The target was holo-ACP synthase from Methanomicrobiales.

Target sequence: MDFMQISIGTDIVTIRRFNDIVNNEEYSFLQKNYSDNELDYCFSKENACSHLAGRFAGKEAVIKALYAYGLKPVAYKKIEILNDENGVPKVWIKVKSYEKLKTEISISHCEDKAIAFAIIYGVLEK

Starting minibinder sequence: NDDGDDDGPELNAAERQAILVLIFALKWAKIRNPDDPEVIALAKELVAKAEDALANKKYKRAKRLLKKMKKLFAWIREKRRRQQ

Predicted starting complex, target first:
């Protein structure tokens, strides 16, 4: 029986940071850290900056979980977080050596902050 | 600046942010679709109108433009999805 390794990560971000990014037209920050599909989704929402903040917190949570798992971090854009048809966030780590990892994420926000929690589990080979 | 669009109440923070977000999103959509003259023309026109409405405090007009910008962005998003 293979041993299942489990790691967790969490992060909190201030939503106003993303209001500032939008207001200052910092396109390069968004292009560097988010996929086109993520940006399309976030900008389709009434509170786009809350959704941008939530995904950023999610990417940070995944990076922390990778580190706790004993793995190298990845670029934020390689961590793609998209909602399914029921509105549940799903996450993919677009790094081939991590493709057998299972990753789950939960995101919440209030008026001024977003929080995310990530779980990574599974067995890496080689 | 005497058309009735100039006399609306000041935008609340949420309305202002929504307009700024959609201005940003449409400017970005122009950049992302350099070979689509329809997207470029529509986005350029609405962005210019929205920026003018904000600069000249035409708040009723800004609210109407918000609705139009939402529809345009949804149309651009669906157009790109179909091309994938």
């Amino acid at each position: 029986m293979d041993f299942m390794q489990i790691s967790i990560g969490t992060d909190i971000v201030t939503i106003r940071r993303f209001n500032d990014i939008v207001n200052n037209e910092e396109y390069s920050f968004l292009q560097k850290n988010y996929s086109d599909n993520e940006l399309d989704y976030c900008f389709s929402k009434e509170n786009a900056c809350s959704h941008l903040a939530g995904r950023f917190a999610g990417k940070e949570a995944v990076i922390k979980a990778l580190y706790a798992y004993g793995l190298k971090p990845v670029a934020y854009k390689k961590i793609e977080i998209l909602n399914d048809e029921n509105g549940v966030p799903k996450v993919w780590i677009k790094v081939k050596s991590y493709e057998k990892l299972k990753t789950e994420i939960s995101i919440s926000h209030c008026e001024d902050k977003a929080i995310a929690f990530a779980i990574i589990y599974g067995v890496l080979e080689k | 600046n005497d058309d009735g669009d100039d006399d609306g109440p000041e935008l609340n923070a949420a309305e202002r942010q929504a307009i700024l977000v959609l201005i940003f999103a449409l400017k970005w959509a122009k950049i992302r679709n350099p070979d689509d003259p329809e997207v470029i023309a529509l986005a350029k026109e609405l962005v210019a109108k929205a920026e003018d409405a904000l600069a000249n405090k035409k708040y009723k007009r800004a609210k109407r433009l918000l609705k139009k910008m939402k529809k345009l962005f949804a149309w651009i998003r669906e157009k790109r999805r179909r091309q994938q």

All structures and outcomes described here were computed from predicted binding interfaces, not measured.

## Step 1: Phe73→Gln

In the starting design, Phe73 on the binder's third helix lay against target Asp40, Phe43 and Ser44. Replacing it with glutamine left predicted affinity about the same, and the starting design remained the current lead. Gln73 formed a hydrogen bond to the backbone of target Phe43. Binder Trp28 gained contact with target Asp36 and a hydrogen bond to Asp40 but left Tyr27, and binder Arg77 lost touch with target Asp40. The new polar interactions may have offset the lost packing.

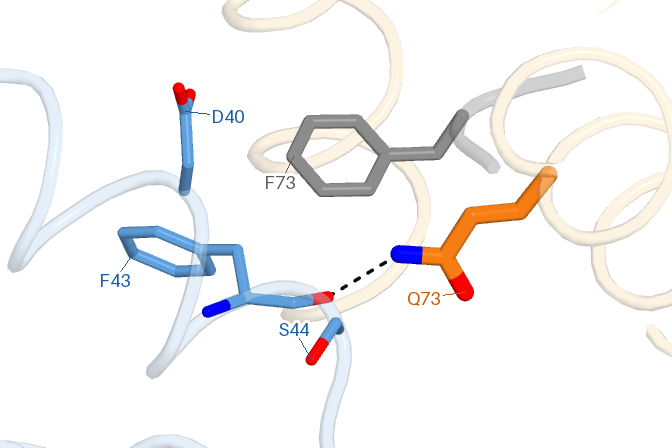
Phe73→Gln with target Asp40, Phe43 and Ser44; in close-ups the old side chain is gray, the new one orange and target residues blue. These views use one predicted model apiece and draw its polar contacts as dashes; some don't hold up in repeat predictions, and the text doesn't count them.

## Step 2: Trp28→Ala

Binder Trp28, on the first helix, spread its ring across target Tyr27, Gln31, Leu39 and Phe43. With alanine in its place, the design came out behind in the prediction and was not retained. The variant could not be placed reliably on the target. A methyl group presumably covered too little of this broad, partly hydrophobic surface.

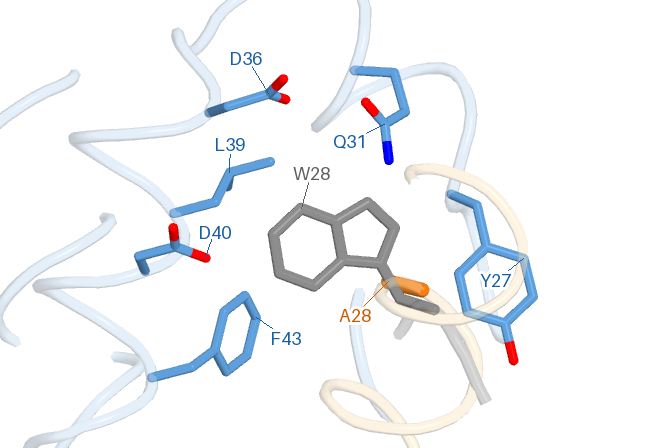
Trp28→Ala with target Tyr27, Gln31, Asp36, Leu39, Asp40 and Phe43.

## Step 3: Phe24→Ala + Lys70→Arg

Binder Phe24 touched target Val22, Glu25, Tyr27, Leu30 and Phe43, while binder Lys70 formed a salt bridge with target Glu46. Predicted affinity rose sharply with the two mutations, and this variant became the current lead.

The backbone of Ala24 hydrogen-bonded to target Tyr27, and Arg70 kept the salt bridge while also resting against target Glu46. Binder Leu20, Lys27 and Trp28 gained packing with target Asn23, Glu25 and Asp36, respectively, whereas binder Val21 drew away from target Phe43 and binder Trp28 from target Tyr27. Removing the bulky ring may have let the first helix seat better, and arginine may have engaged the carboxylate more fully, but neither mutation was tested alone.

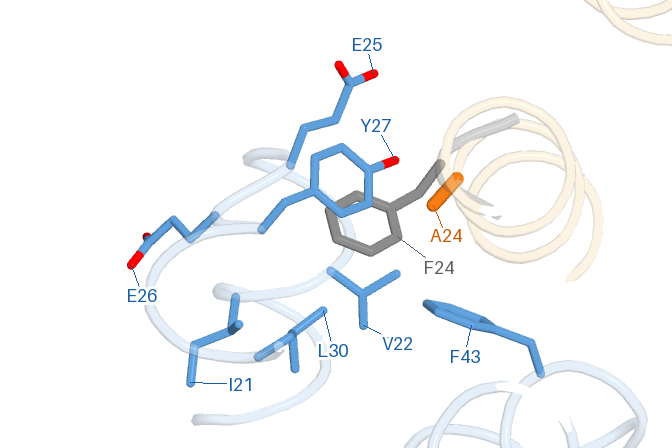
Phe24→Ala with nearby target residues, including Val22, Glu25, Tyr27, Leu30 and Phe43.

## Step 4: Val21→Trp

In the current lead, binder Val21 only grazed target Val22, Phe43, Ala48 and Cys49. The tryptophan variant was far less likely to bind, by the model, and was discarded. No dependable bound arrangement emerged. The space around the valine was probably too small for an indole ring, despite the light contacts.

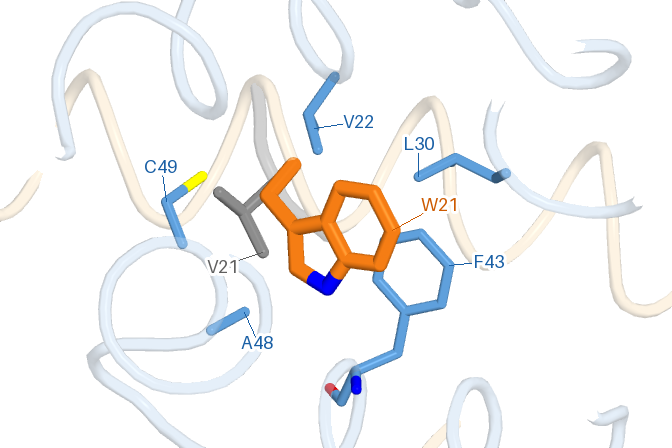
Val21→Trp, laid onto the earlier design's pose, with target Val22, Leu30, Phe43, Ala48 and Cys49.

## Step 5: Ala24→Ser

Binder Ala24 met target Tyr27 through a backbone hydrogen bond. Serine lowered predicted affinity, so alanine stayed. Ser24 preserved that bond and added one to the backbone of target Val22, so the contacts alone did not explain the decline. One possibility is that stripping water from the hydroxyl cost more than the new bond returned.

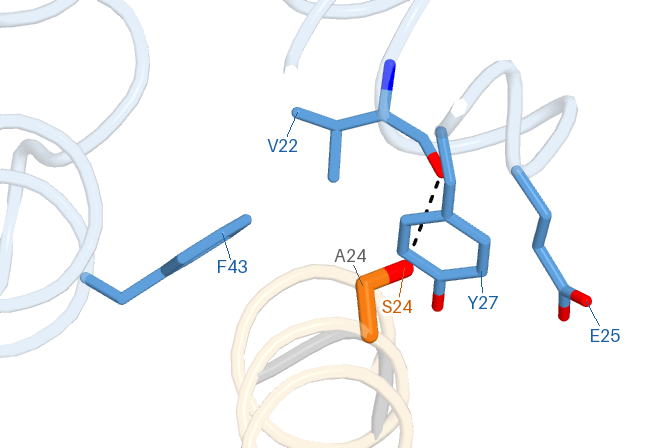
Ala24→Ser with target Val22, Glu25, Tyr27 and Phe43.

## Step 6: Ile31→Trp

Binder Ile31 leaned on the ring of target Tyr27. The tryptophan variant came out far behind in the prediction, leaving the current lead unchanged. Trp31 reached target Tyr27 and Gln31, and binder Val21 and Trp28 picked up target Glu46 and Tyr27, respectively. However, binder Gln17 lost its hydrogen bond to target Asn23, binder Leu20 left the same residue, and binder Ala24 lost its bond to target Tyr27. The larger ring appeared to shift the helix at the expense of interactions farther along it.

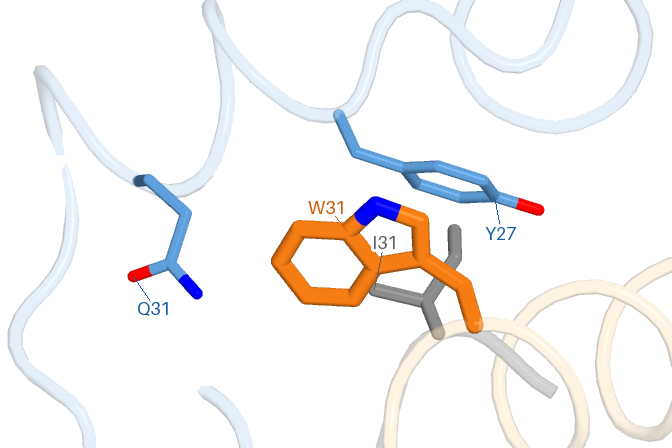
Ile31→Trp, with the old binder laid onto the new pose, beside target Tyr27 and Gln31.

## Step 7: Arg70→Glu

Binder Arg70 lay alongside target Glu46 and formed a salt bridge with it. On mutation to glutamate, predicted affinity fell steeply, and arginine was kept. The model found no convincing complex. Charge reversal most likely turned an attraction into a repulsion between neighboring carboxylates.

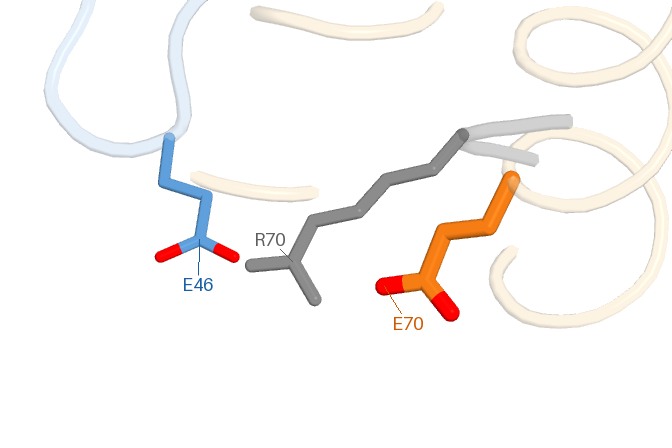
Arg70→Glu with target Glu46.

## Step 8: Trp28→Ile + Arg32→Lys

Binder Trp28 covered target Gln31, Asp36, Leu39 and Phe43 and hydrogen-bonded to Asp40, while binder Arg32 formed salt bridges with target Asp36 and Asp40. By the model, the double mutant was less likely to bind, and it was set aside.

Ile28 touched target Tyr27, Gln31 and Phe43, and Lys32 paired with target Asp36 only. Binder Val21 and Ala24 gained packing, but the hydrogen bond from Ala24 disappeared, as did some packing by binder Lys27 and Ile31. Losing the polar links to target Asp40 was a plausible cause, although the effect could not be assigned to either mutation.

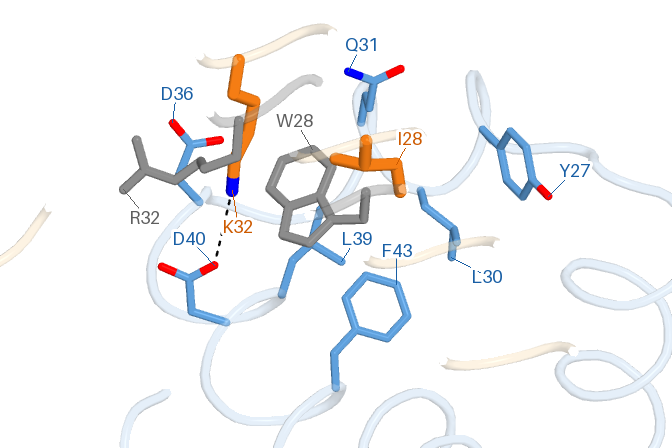
Trp28→Ile + Arg32→Lys with target residues including Tyr27, Gln31, Asp36, Asp40 and Phe43.

## Step 9: Gln17→Thr

Early in the first helix, binder Gln17 rested against target Asn19 and hydrogen-bonded to Asn23. Threonine brought a large fall in predicted affinity and was not carried forward. The position of this variant on the target was uncertain. Threonine is also polar, but its short, branched side chain probably could not reach the asparagines.

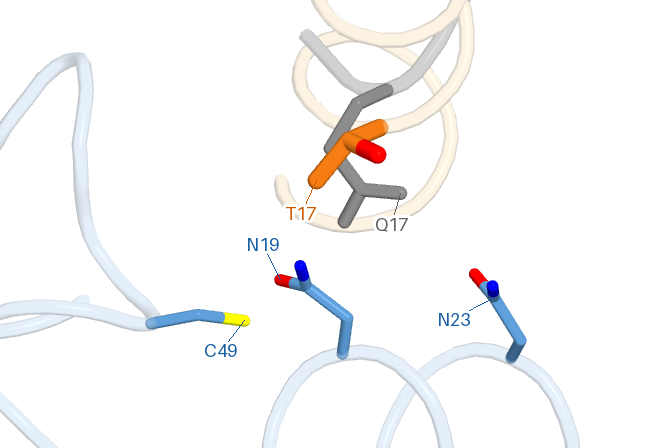
Gln17→Thr with target Asn19, Asn23 and Cys49.

## Step 10: Ala25→Tyr

The methyl group of binder Ala25 sat against target Phe43. In the prediction, the tyrosine variant finished far behind the current lead, which was retained. No well-defined binding mode was obtained. The helix seemed to pass too close to the target's ring to admit an aromatic side chain between them.

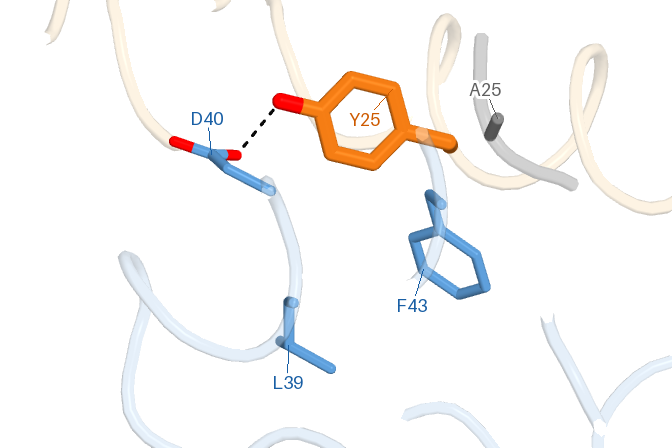
Ala25→Tyr with target Leu39, Asp40 and Phe43.

## Step 11: Ala24→Tyr + Lys27→Val

Binder Ala24 made its backbone hydrogen bond to target Tyr27, and binder Lys27 ran along target Glu25 and Tyr27, forming a salt bridge with the glutamate. Together the mutations made binding much less likely, by the model, and neither was kept. The complex was too uncertain for contacts to be assigned. Renewed bulk at position 24, loss of the charge at position 27, or both could have been responsible.

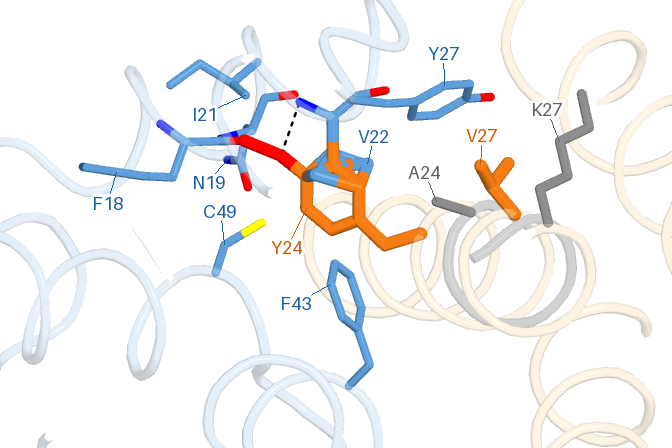
Ala24→Tyr + Lys27→Val with target residues including Asn19, Val22, Tyr27 and Phe43.

## Step 12: Lys27→Ile

Binder Lys27, with its salt bridge to target Glu25 and its contact with target Tyr27, was next mutated alone. Predicted affinity dropped sharply with isoleucine, and lysine stayed. Again the binder had no reliable placement. Like valine in the previous step, isoleucine is uncharged and branched, which suggested that this site needed lysine's reach and positive tip.

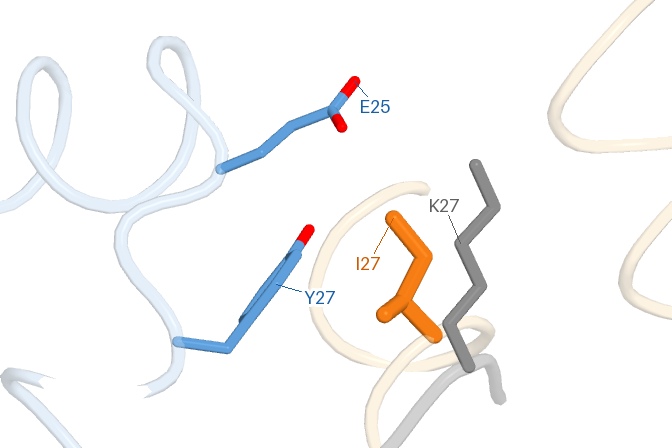
Lys27→Ile with target Glu25 and Tyr27.

## Step 13: Arg32→Ile

Binder Arg32 lay against target Asp36 and paired its charge with both Asp36 and Asp40. The isoleucine variant came out far behind in the prediction and was dropped. Ile32 merely brushed target Gln31 and Asp36. Binder Val21 and Trp28 gained packing with target Ala48 and Asp40, respectively, but the hydrogen bonds from binder Ala24 and Trp28 were lost. A short hydrocarbon side chain probably left the acidic patch without a suitable partner.

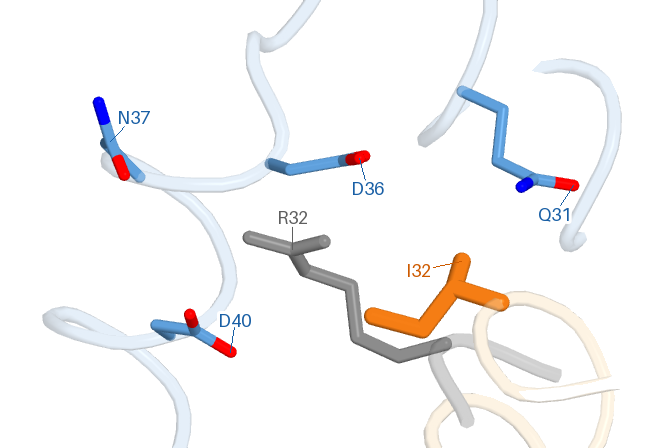
Arg32→Ile with target Gln31, Asp36, Asn37 and Asp40.

## Step 14: Arg77→Leu

On the third helix, binder Arg77 touched target Asp40 and Ser44 and hydrogen-bonded to the backbone of that aspartate. With leucine, predicted affinity rose, and the variant became the current lead. Leu77 retained only the packing against target Asp40, so the contacts did not account for the gain. The arginine had formed no salt bridge, and a less flexible, helix-friendly leucine may have occupied the site at lower cost.

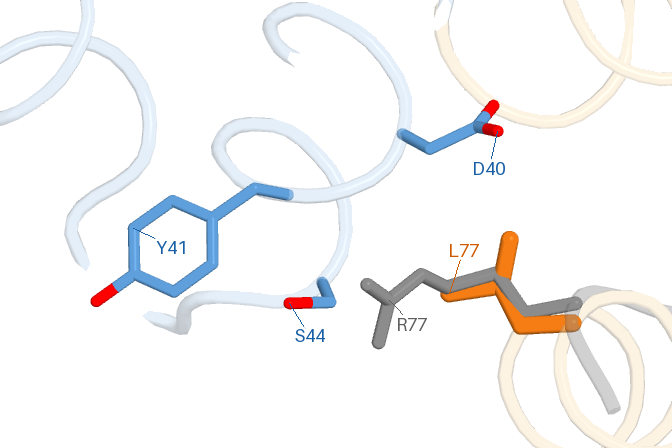
Arg77→Leu with target Asp40, Tyr41 and Ser44.

## Step 15: Leu22→Gly

Binder Leu22, on the first helix, made no consistent contact with the target. The glycine variant came out ahead in the prediction and took over as the current lead. Gly22 did not engage the target either, leaving the result unexplained by contacts. Glycine usually destabilizes helices, but here it might have allowed a small adjustment in how the binder's helices sat together.

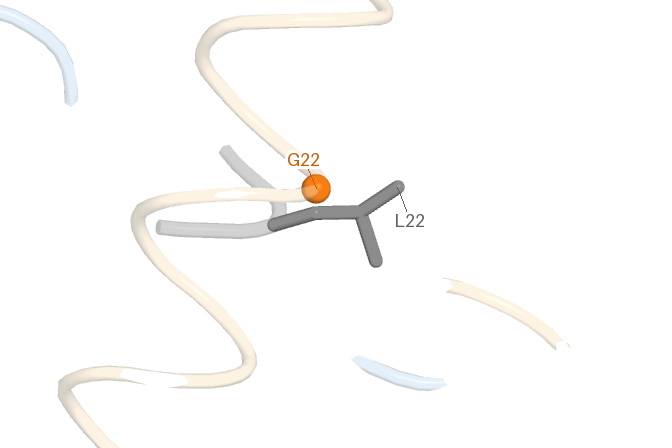
Leu22→Gly, with no target residue close enough to be drawn.

## Step 16: Ala25→Ile

In the current lead, binder Ala25 still faced target Phe43 at close range. The model rated the isoleucine variant far less likely to bind, and alanine was retained. Ile25 kept that contact, while binder Val21 and Ala24 met target Val22, and the Val21 backbone hydrogen-bonded to target Asn23. Binder Leu20, Ala24 and Lys27 lost their packing with target Asn23, Phe43 and Tyr27, respectively. The added bulk apparently pushed the helix into a poorer fit.

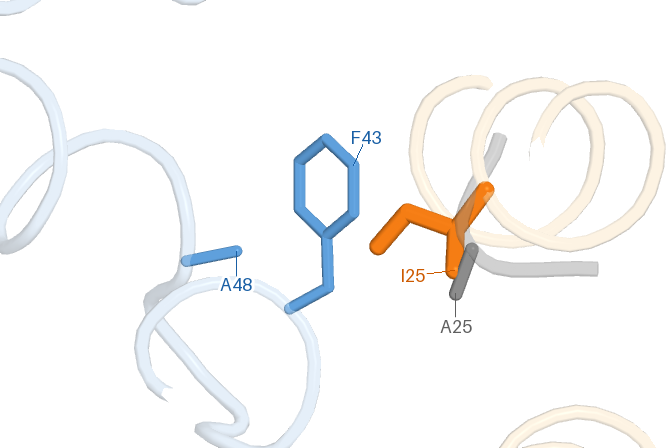
Ala25→Ile with target Phe43 and Ala48.

## Step 17: Ile31→Ser

Binder Ile31 provided a hydrophobic contact with target Tyr27. Predicted affinity fell when serine replaced it, and the current lead stood. Ser31 only skimmed target Gln31. Binder Ala24 exchanged its hydrogen bond to target Tyr27 for simple packing, and binder Lys27 no longer lay closely against target Glu25. Serine was probably too small and polar to support the tyrosine ring; together with the tryptophan result, this pointed to a medium-sized nonpolar residue.

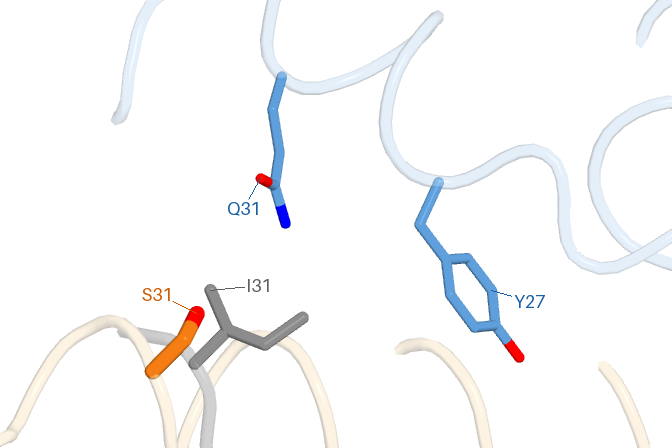
Ile31→Ser with target Tyr27 and Gln31.

## Step 18: Ala25→Trp

Binder Ala25, in contact with target Phe43, was replaced by tryptophan. This variant landed far behind in the prediction and was not adopted. Trp25 still touched target Phe43, and binder Arg80 gained a salt bridge with target Asp40. However, binder Ala24 left target Phe43, and binder Trp28 lost both its contact with target Asp36 and its hydrogen bond to Asp40. As with tyrosine and isoleucine, crowding was the likely cause.

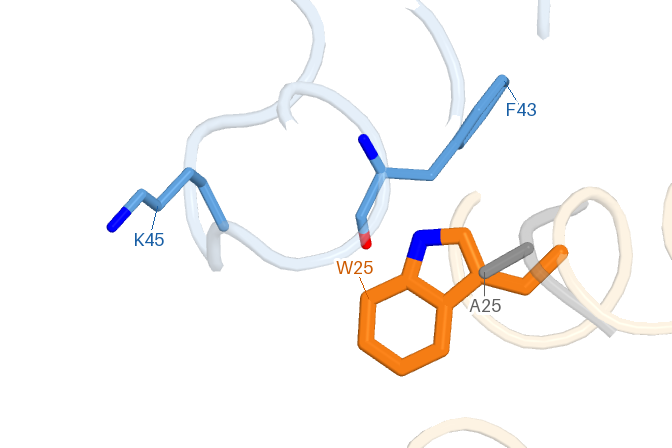
Ala25→Trp with target Phe43 and Lys45.

## Final design

The best design carried Leu22→Gly + Phe24→Ala + Lys70→Arg + Arg77→Leu. It came out far ahead of the starting design in the prediction, and its interface was modelled with confidence.

Final sequence: NDDGDDDGPELNAAERQAILVGIAALKWAKIRNPDDPEVIALAKELVAKAEDALANKKYKRAKRLLKKMRKLFAWILEKRRRQQ

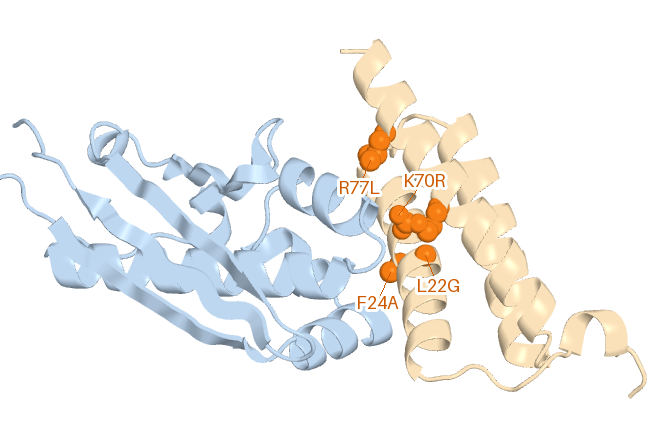
The whole final complex, with the target in pale blue, the binder in pale orange and side chains that differ from the start as orange spheres.

## What the predictions favored

The binder's first helix carried most of the interface. The predictions favored alanine at positions 24 and 25, close to target Phe43, followed by a broad tryptophan at 28 that could also hydrogen-bond to target Asp40, and a medium-sized isoleucine at 31 against target Tyr27. Around this center they preferred long polar or basic side chains: Gln17 for target Asn23, Lys27 for target Glu25, and Arg32 for target Asp36 and Asp40.

On the third helix, the favored design placed Arg70 beside target Glu46, with a hydrogen bond to the backbone of target Ser44, and Leu77 against target Asp40. Binder position 73 accepted phenylalanine or glutamine about equally in the starting design. Glycine at binder position 22 was favored for no evident interface reason.

The predictions disfavored added bulk at binder positions 21, 25 and 31, serine at 24 or 31, and shorter side chains at 17 or 28. They strongly disfavored replacing the positive charges at 27 and 32 with hydrophobic residues, or placing a negative charge at 70. Extra contacts often failed to raise predicted affinity when they came with a disturbance of the first helix's existing hydrogen bonds and packing.